Designing an antibody Fv against a whitefly protein

A tryptophan projects from a small helix at one side of the binding site on protein D2 isoform X3 of the whitefly Bemisia tabaci. The rest of the site is mostly loop and strand, with charged side chains scattered among prolines and aromatic rings. Our binder is an antibody Fv, numbered sequentially along each chain. All structures here are computed, and every verdict on binding comes from a prediction, not a measurement.

The target: MEPRWVTPIVMSPGRLFYGKIEYENHKEVAFGNDMSRWDTFDRPVKISYPAEPDAYYALIMTDPDCPSREIPTHREWQHWILVNIPGANWTQGFCLTEYIGILGYYEHAIHRYVFLLYKQPGKLKFTERVLDPRPVEMLRYKFSTRNFAKKYNFGDPLAVNFFMSEAVLKSTTAVV

The starting Fv: VH: EVKLEESGGGLVQPGGSMKLSCAASGFNFEDYKMDWVRQSPEKGLEWVAEIIDEDDPDAIHYAESVKGRFTVSRDDSKSSVYLQMNSLRAEDTGIYYCSGIKFYYWGQGTLVTVSA VL: QVVLTQSPGIMSASPGEKVTITCSASSSVQWMYWFQQKPGTSPKLWIYSTNTLASGVPARFRGSGSGTSYSLTISRMEAEDAATYYCQQQGKGSTTFGGGTKLEIK

Predicted complex (target, then binder):
Amino acid sequence: MEPRWVTPIVMSPGRLFYGKIEYENHKEVAFGNDMSRWDTFDRPVKISYPAEPDAYYALIMTDPDCPSREIPTHREWQHWILVNIPGANWTQGFCLTEYIGILGYYEHAIHRYVFLLYKQPGKLKFTERVLDPRPVEMLRYKFSTRNFAKKYNFGDPLAVNFFMSEAVLKSTTAVV
Amino acid sequence: EVKLEESGGGLVQPGGSMKLSCAASGFNFEDYKMDWVRQSPEKGLEWVAEIIDEDDPDAIHYAESVKGRFTVSRDDSKSSVYLQMNSLRAEDTGIYYCSGIKFYYWGQGTLVTVSA
Amino acid sequence: QVVLTQSPGIMSASPGEKVTITCSASSSVQWMYWFQQKPGTSPKLWIYSTNTLASGVPARFRGSGSGTSYSLTISRMEAEDAATYYCQQQGKGSTTFGGGTKLEIK
């Protein structure tokens, strides 16, 4: 089932609406482009969106295709969540979920890594557990962006972007 | 439980060589960047090298002070990372840590002493 | 490479006193990390992403800053806070640490 929250901005006729997301070495997220584990192992270096200076924003990065698109038993895997972002100042947001890049490349497994930007109704107190960079991956399983946005009255996302993992060969048992 | 254990330190003469090992357990090792960090009273903590992937030269980096002398490698089948140190100098003396998972986990360190 | 300069190099504080440790970067960085180290132990990640406490870190600690100026603040000093604190910035092939601030209890 394709998530409806991914498509509202993209489905605008003749117009692509997205936040600008750039990783180191000028590697941009370009609405479904292929990006590698190496290019995305650390956070983006530039994120731009039209922001009201007195408003607060939330940025959510999730993987709906975990462990695979065909059998997504862990949908959604939360990779990064910033909340209470003051205006355009995304590095000043509160990190509810610390960035973890692509994990566990598997042969023939292509995942979407989706970024969603929301305007918050104001500065909020979030009750979710803060997830640090330690590998307690089970705590990141089965996140629902829709339910999270509903809980805090974010409304529809203002912007969406995503990249796909490359279908890059992960070493098999034949490696010497 | 995540564990990192360094080994291979000791006394070595200037110009000598030494290989450090770090054995990891408790996480899916192949998914994570590993770092070597050293510590001395004179310089404090100093990042030395990082490795994400053995086969990608853009996934391996060194501090300028050790480039050309040190080689980091990893063996994902053994959940281990290594630091080959050549042409050692007195200023390389210190405690060498391996660190992983965005520096959340550190080993206990292994002491390297470079002295005539 | 980004040079991180910590100030002060060493300080003492009485129990209950507010403590501020600063970290100045030679060029703009996006996030600052802080580590606590006690004698004979490995460093521990204390504050990540500028302002987020690592698990188990007491709520009296706070991280803040942006650009080239960052700080670690302890609202009320306690004896167990005596340690050396290091700031760190992370980058692909460019990770650097500050020189450390030794915080002692009076």

At the outset, heavy-chain CDR-H2 meets the target's Trp38 and Phe41, while CDR-H3 lies along its Asp132 to Pro135 loop. Light-chain CDR-L1 covers the target's Trp90 and Thr91, and CDR-L2 reaches its Arg43 and Glu98. Each candidate is compared with the working design, the best so far, which begins as this Fv.

1. What happens when heavy-chain I101F is combined with light-chain S49K? Predicted affinity is far lower. Heavy-chain Ile101, in CDR-H3, rests against the target's Pro135, and light-chain Ser49, in CDR-L2, hydrogen-bonds to the target's Arg43 and Glu98. The candidate has no reliable pose, so its contacts are unknown. A ring may crowd the proline, or a long cation may be repelled by the arginine.

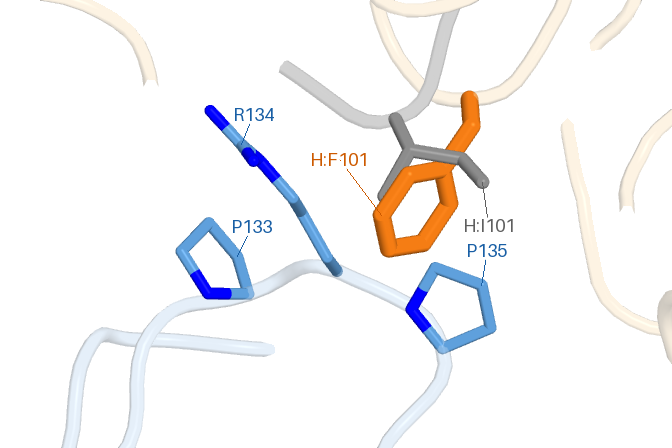
Heavy-chain I101F near target Pro133, Arg134 and Pro135, with the old side chain gray, the new one orange and the target's residues blue. Here and below, any dashes link polar atoms that lie close in one sampled model; a bond that most other predictions lack is treated as absent in the text.

2. How does the Fv fare with heavy-chain Y32I and light-chain N51L? The pair is predicted to be deleterious. Heavy-chain Tyr32, in CDR-H1, lies against the target's Pro135, while light-chain Asn51, in CDR-L2, only grazes the target's Gln92 and Gly93. No dependable pose emerges. Aromatic faces pair well with proline, so losing the ring is a plausible cost, though either edit could be responsible.

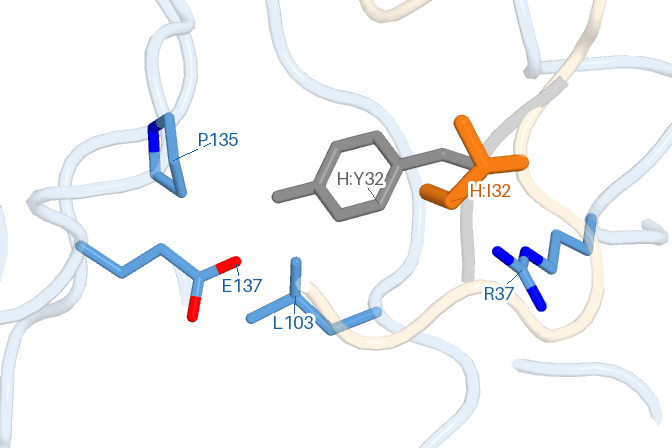
Heavy-chain Y32I with target Arg37, Leu103, Pro135 and Glu137.

3. What about heavy-chain I101Y together with light-chain Q30R? Predicted binding is sharply reduced, and the model cannot place the Fv with confidence. Light-chain Gln30, in CDR-L1, hydrogen-bonds to the backbone of the target's Val45 and leans on its Trp90 and Thr91, a fit arginine may not reproduce. Both aromatic replacements for heavy-chain Ile101 accompany large losses, which hints at limited room by the target's Pro135, but neither is tested alone.

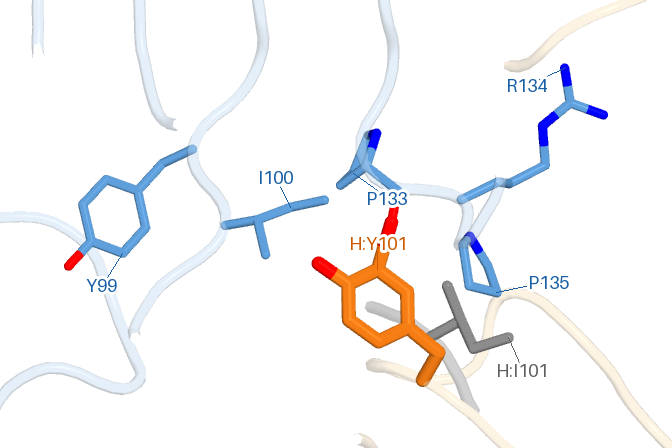
Heavy-chain I101Y with target Tyr99, Ile100 and Pro133 to Pro135.

4. Suppose we introduce charges with light-chain W31R and S49D? The result is computed to be unfavorable. Light-chain Trp31, in CDR-L1, nestles among the target's Arg43, Trp80, Trp90 and Thr91. Arginine there keeps only Arg43, a like charge, while forming a salt bridge to the target's Glu24. Light-chain Asp49 pairs with Arg43 but sits close to the target's acidic Glu98. The pose shifts, and hydrogen bonds from light-chain Gln30 and Tyr33 and heavy-chain Tyr104 disappear. Each new attraction brings a repulsion, and apparently does not repay what is lost.

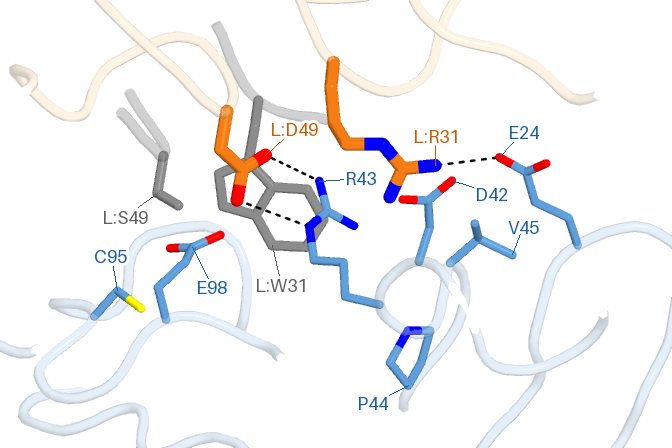
Light-chain W31R and S49D with target Glu24, Arg43, Val45 and Glu98.

5. Where do heavy-chain D53Q and light-chain N51D take us? They are predicted to be severely damaging. Heavy-chain Asp53, in CDR-H2, has no consistent contact with the target, and light-chain Asn51 only brushes the target's Gln92 and Gly93. One edit removes a negative charge and the other adds one, but with no trustworthy pose, these sparse contacts leave the loss unexplained.

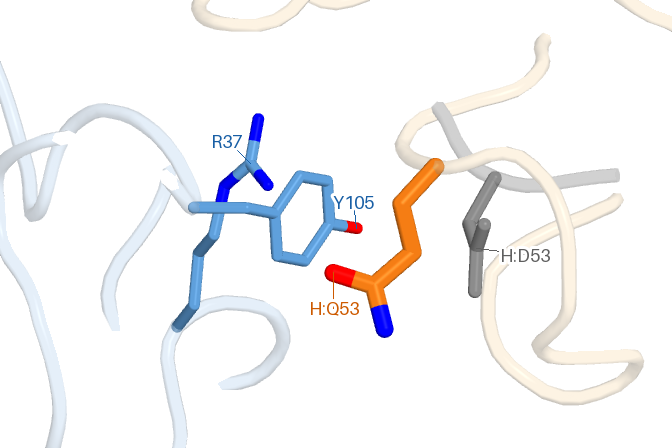
Heavy-chain D53Q with target Arg37 and Tyr105.

6. What follows from two smaller side chains, heavy-chain I52V and light-chain W31H? Predicted affinity is much lower, and the pose is uncertain. Heavy-chain Ile52, in CDR-H2, touches the target's Trp38 and Phe41, and valine is just one carbon smaller. Histidine is a greater departure from light-chain Trp31, with a smaller, more polar ring to offer the target's Trp80 and Trp90. That makes it the likelier cause on chemical grounds.

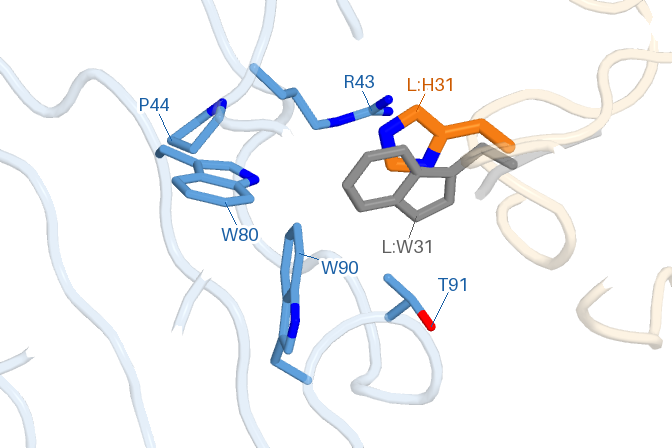
Light-chain W31H, laid onto the earlier design's pose, with target Arg43, Trp80, Trp90 and Thr91.

7. How does the interface respond to light-chain Y48H and N51G? The combination is predicted to be neutral. Light-chain Tyr48, a framework residue, spans the target's Glu98, Asp132 and Pro133, whereas histidine reaches only Glu98 and hydrogen-bonds to it. Glycine gives up the faint contacts of light-chain Asn51. Elsewhere, light-chain Lys92 gains a hydrogen bond to the target's Trp38 backbone, while heavy-chain Tyr104 and light-chain Ser49 lose bonds to its Asp132 and Glu98, respectively. The exchanges seem to cancel, and the working design stays as it is.

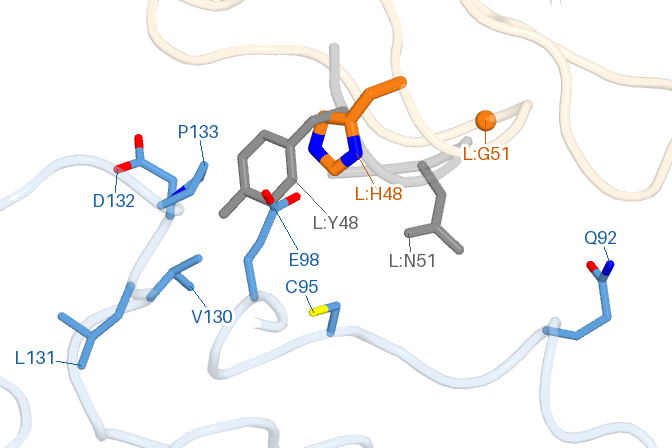
Light-chain Y48H and N51G with target Gln92, Glu98, Asp132 and Pro133.

8. What do two acids, heavy-chain Y104D and light-chain S55E, do near the target's Arg134? They are computed to be highly unfavorable. Heavy-chain Tyr104, in CDR-H3, lies along the target's Asp132, Pro133 and Arg134 and hydrogen-bonds to Asp132. Light-chain Ser55, in CDR-L2, bonds to Arg134. Acids might seem to suit an arginine, yet no convincing pose results. Possibly the missing ring and repulsion from Asp132 outweigh any attraction.

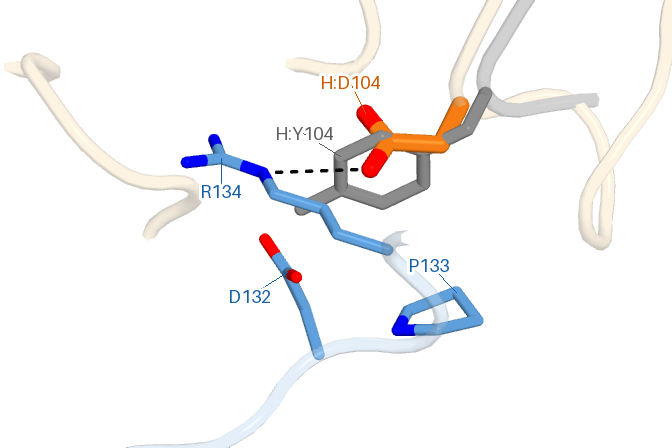
Heavy-chain Y104D with target Asp132, Pro133 and Arg134.

9. And if we try heavy-chain A59P with light-chain T52N? Predicted binding is greatly reduced, with no well-defined pose. Heavy-chain Ala59, in CDR-H2, sits against the target's Trp38, and light-chain Thr52, in CDR-L2, skims the target's Phe94, Cys95 and Val130. Proline could distort CDR-H2, and asparagine may be too polar for its largely hydrophobic neighbors. We cannot separate these possibilities.

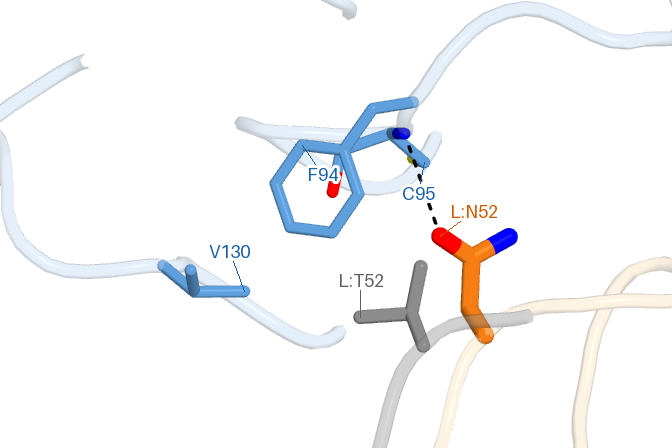
Light-chain T52N with target Phe94, Cys95 and Val130.

10. What comes of the hydrophobic edits N51V and K92M in the light chain? Predicted affinity is lower. Valine loses the glancing contacts that light-chain Asn51 makes with the target's Gln92 and Gly93. Light-chain Lys92, in CDR-L3, rests on the target's Trp38, whereas methionine only brushes Trp38, Phe41 and Glu24. Hydrophobicity probably earns little when the side chain finds no close contact.

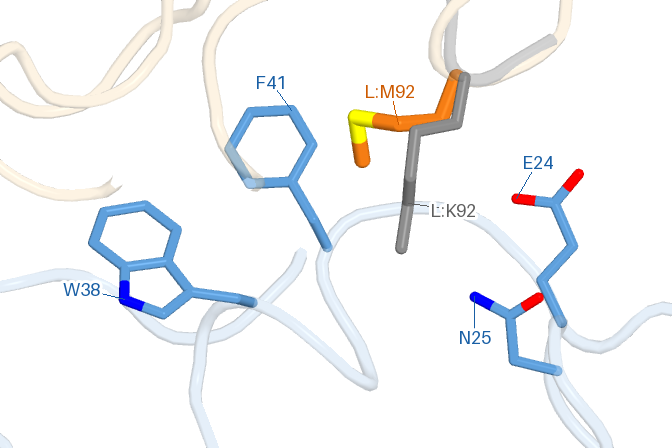
Light-chain K92M with target Glu24, Asn25, Trp38 and Phe41.

11. What is the effect of heavy-chain E54D with light-chain G91K? The pair is predicted to be beneficial, and it becomes the working design. Neither acid at heavy-chain position 54, in CDR-H2, contacts the target consistently. Nor does light-chain Gly91, in CDR-L3, but lysine there just reaches the target's Glu24, and neighboring light-chain Lys92 gains a hydrogen bond to the target's Trp38 backbone. Charge attraction or a repositioned loop may help, though such light contacts explain little.

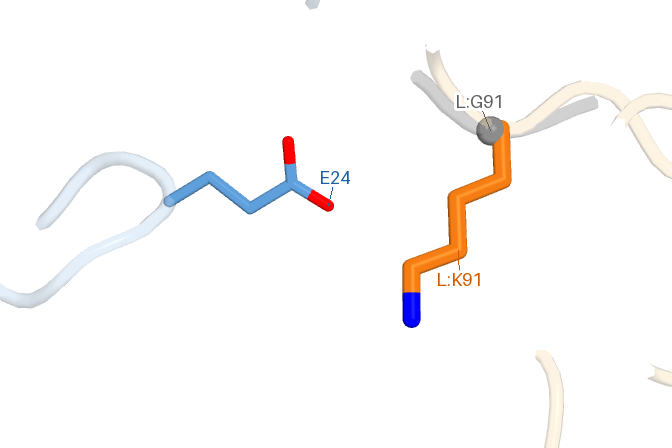
Light-chain G91K with target Glu24.

12. How do heavy-chain I52V and light-chain N51F perform on this background? Predicted binding is improved, and both edits are carried forward. Heavy-chain Val52 keeps isoleucine's contacts with the target's Trp38 and Phe41, which strengthens the suspicion of histidine in candidate 6. Light-chain Asn51, by now bonded to the target's Gly93 backbone, gives way to a ring lying against the target's Gln92. Light-chain Ser49 now touches the target's Cys95, and light-chain Thr52 bonds to that residue's backbone. Heavy-chain Lys102 loses its salt bridge to the target's Glu98, and light-chain Lys92 its new hydrogen bond, but a closer fit of CDR-L2 may more than compensate.

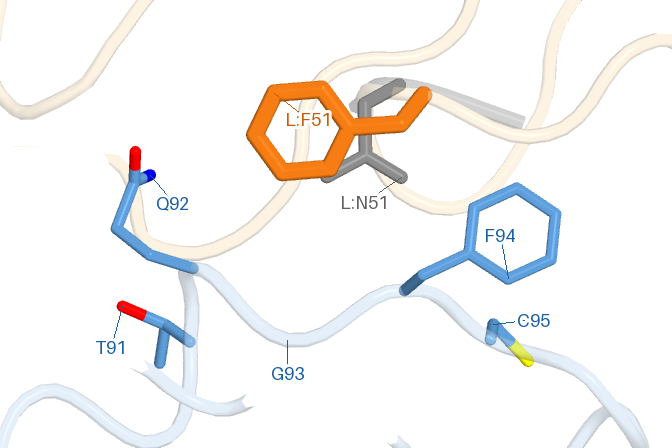
Light-chain N51F with target Thr91, Gln92, Gly93, Phe94 and Cys95.

13. What if light-chain F51N restores the asparagine, alongside light-chain K92V? This is predicted to be strongly deleterious. The hydrogen bond to the target's Gly93 returns, as does the salt bridge from heavy-chain Lys102, but the ring's contact with the target's Gln92 and both new contacts with its Cys95 vanish. Light-chain Lys92, which now lies against the target's Glu24, becomes a valine that merely grazes the target's Asp42. The reversal suggests that phenylalanine seats CDR-L2, although the missing lysine may share the blame.

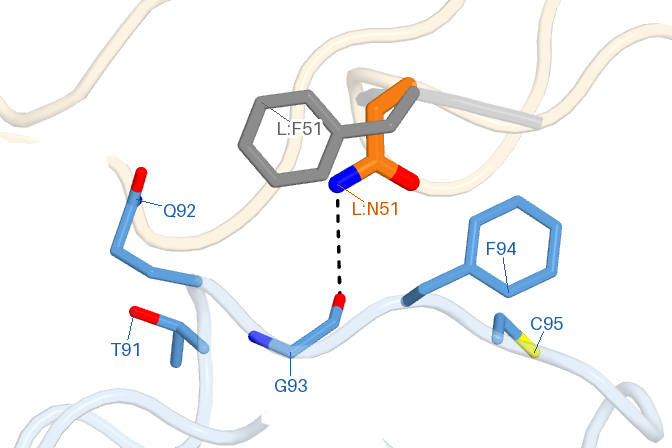
Light-chain F51N with target Thr91, Gln92, Gly93, Phe94 and Cys95.

14. What do Y32W and D53L bring to the heavy chain? They are predicted to be advantageous, and both enter the working design. Heavy-chain Trp32 keeps tyrosine's contact with the target's Pro135 and extends to its Ile100. Heavy-chain Asp53 has by now come to touch the target's Trp38 and form a salt bridge with its Lys170, and leucine retains only the tryptophan contact. Light-chain Tyr48 also gains a hydrogen bond to the target's Leu131 backbone. Broader nonpolar contact plausibly outweighs the lost ion pair, with neither edit isolated.

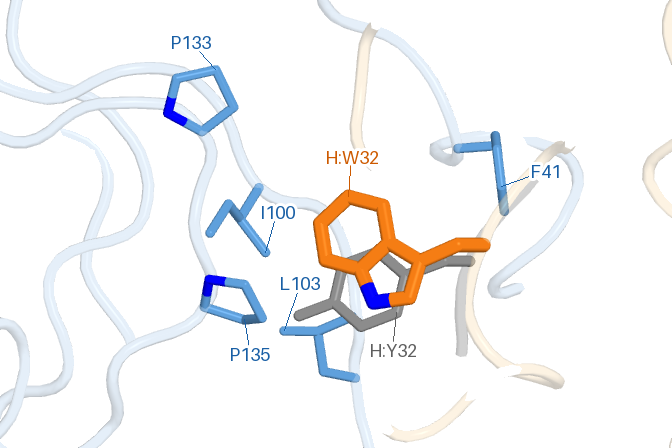
Heavy-chain Y32W with target Phe41, Ile100, Leu103, Pro133 and Pro135.

15. How do heavy-chain K102L and light-chain T52P compare? Predicted binding is essentially unchanged, and neither edit is kept. Leucine in CDR-H3 preserves the contact of heavy-chain Lys102 with the target's Pro133 and removes a like charge near its Arg43, but forfeits a hydrogen bond to its Tyr99 backbone. Light-chain Pro52 rests on the target's Phe94 and Cys95 without threonine's hydrogen bond. Heavy-chain Tyr104 gains contacts while light-chain Tyr48 and Ser49 lose some, so the trade appears even.

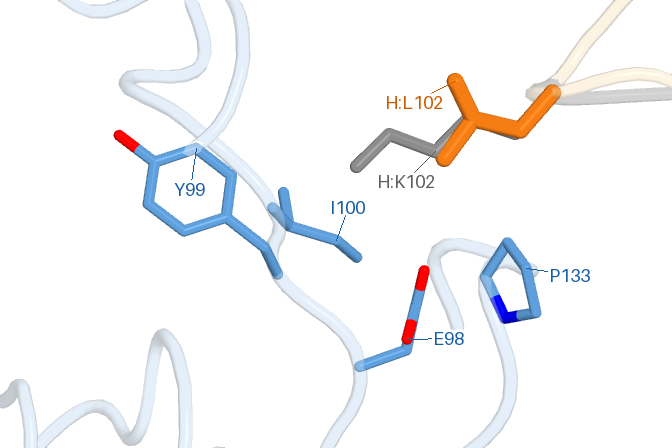
Heavy-chain K102L with target Glu98, Tyr99, Ile100 and Pro133.

The best design is candidate 14, with a confidently modelled interface and predicted affinity far higher than at the start. It carries heavy-chain Y32W, I52V, D53L and E54D, and light-chain N51F and G91K.

Its sequence: VH: EVKLEESGGGLVQPGGSMKLSCAASGFNFEDWKMDWVRQSPEKGLEWVAEIVLDDDPDAIHYAESVKGRFTVSRDDSKSSVYLQMNSLRAEDTGIYYCSGIKFYYWGQGTLVTVSA VL: QVVLTQSPGIMSASPGEKVTITCSASSSVQWMYWFQQKPGTSPKLWIYSTFTLASGVPARFRGSGSGTSYSLTISRMEAEDAATYYCQQQKKGSTTFGGGTKLEIK

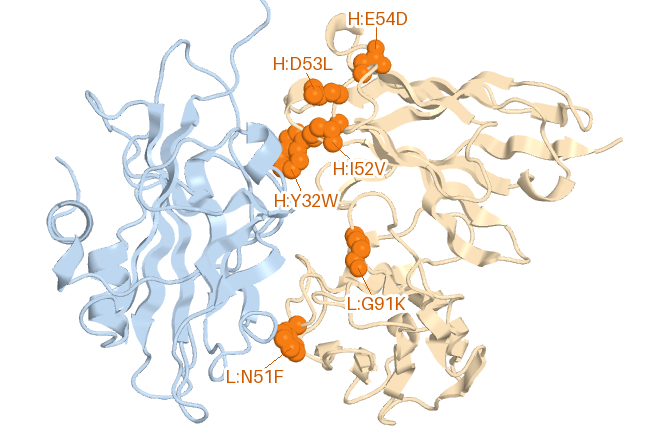
The whole final complex, with the target pale blue, the binder pale orange and the side chains that differ from the start as orange spheres.

What does this target want from a binder? Because the edits come in pairs, preferences at single positions remain inferences. The predictions favor large rings at heavy-chain 32, against the target's Ile100 and Pro135, at light-chain 31, against its Arg43 and Trp90, and at light-chain 51, against its Gln92 and Phe94. Along the target's Asp132 to Pro135 loop, they favor keeping heavy-chain Ile101 and Tyr104. The target's Trp38 suits aliphatic side chains at heavy-chain 52 and 53, and its Glu24 suits lysines at light-chain 91 and 92. Between the target's Arg43 and Glu98, the preference is for a small, neutral hydrogen-bonding group such as light-chain Ser49.

The predictions weigh against a charge of either sign at light-chain 49, aromatic bulk at heavy-chain 101, and replacing the rings at heavy-chain 32 and 104 or light-chain 31 with smaller or charged groups. Overall, they favor close nonpolar contact supported by hydrogen bonds to the target's backbone, even at the price of a salt bridge.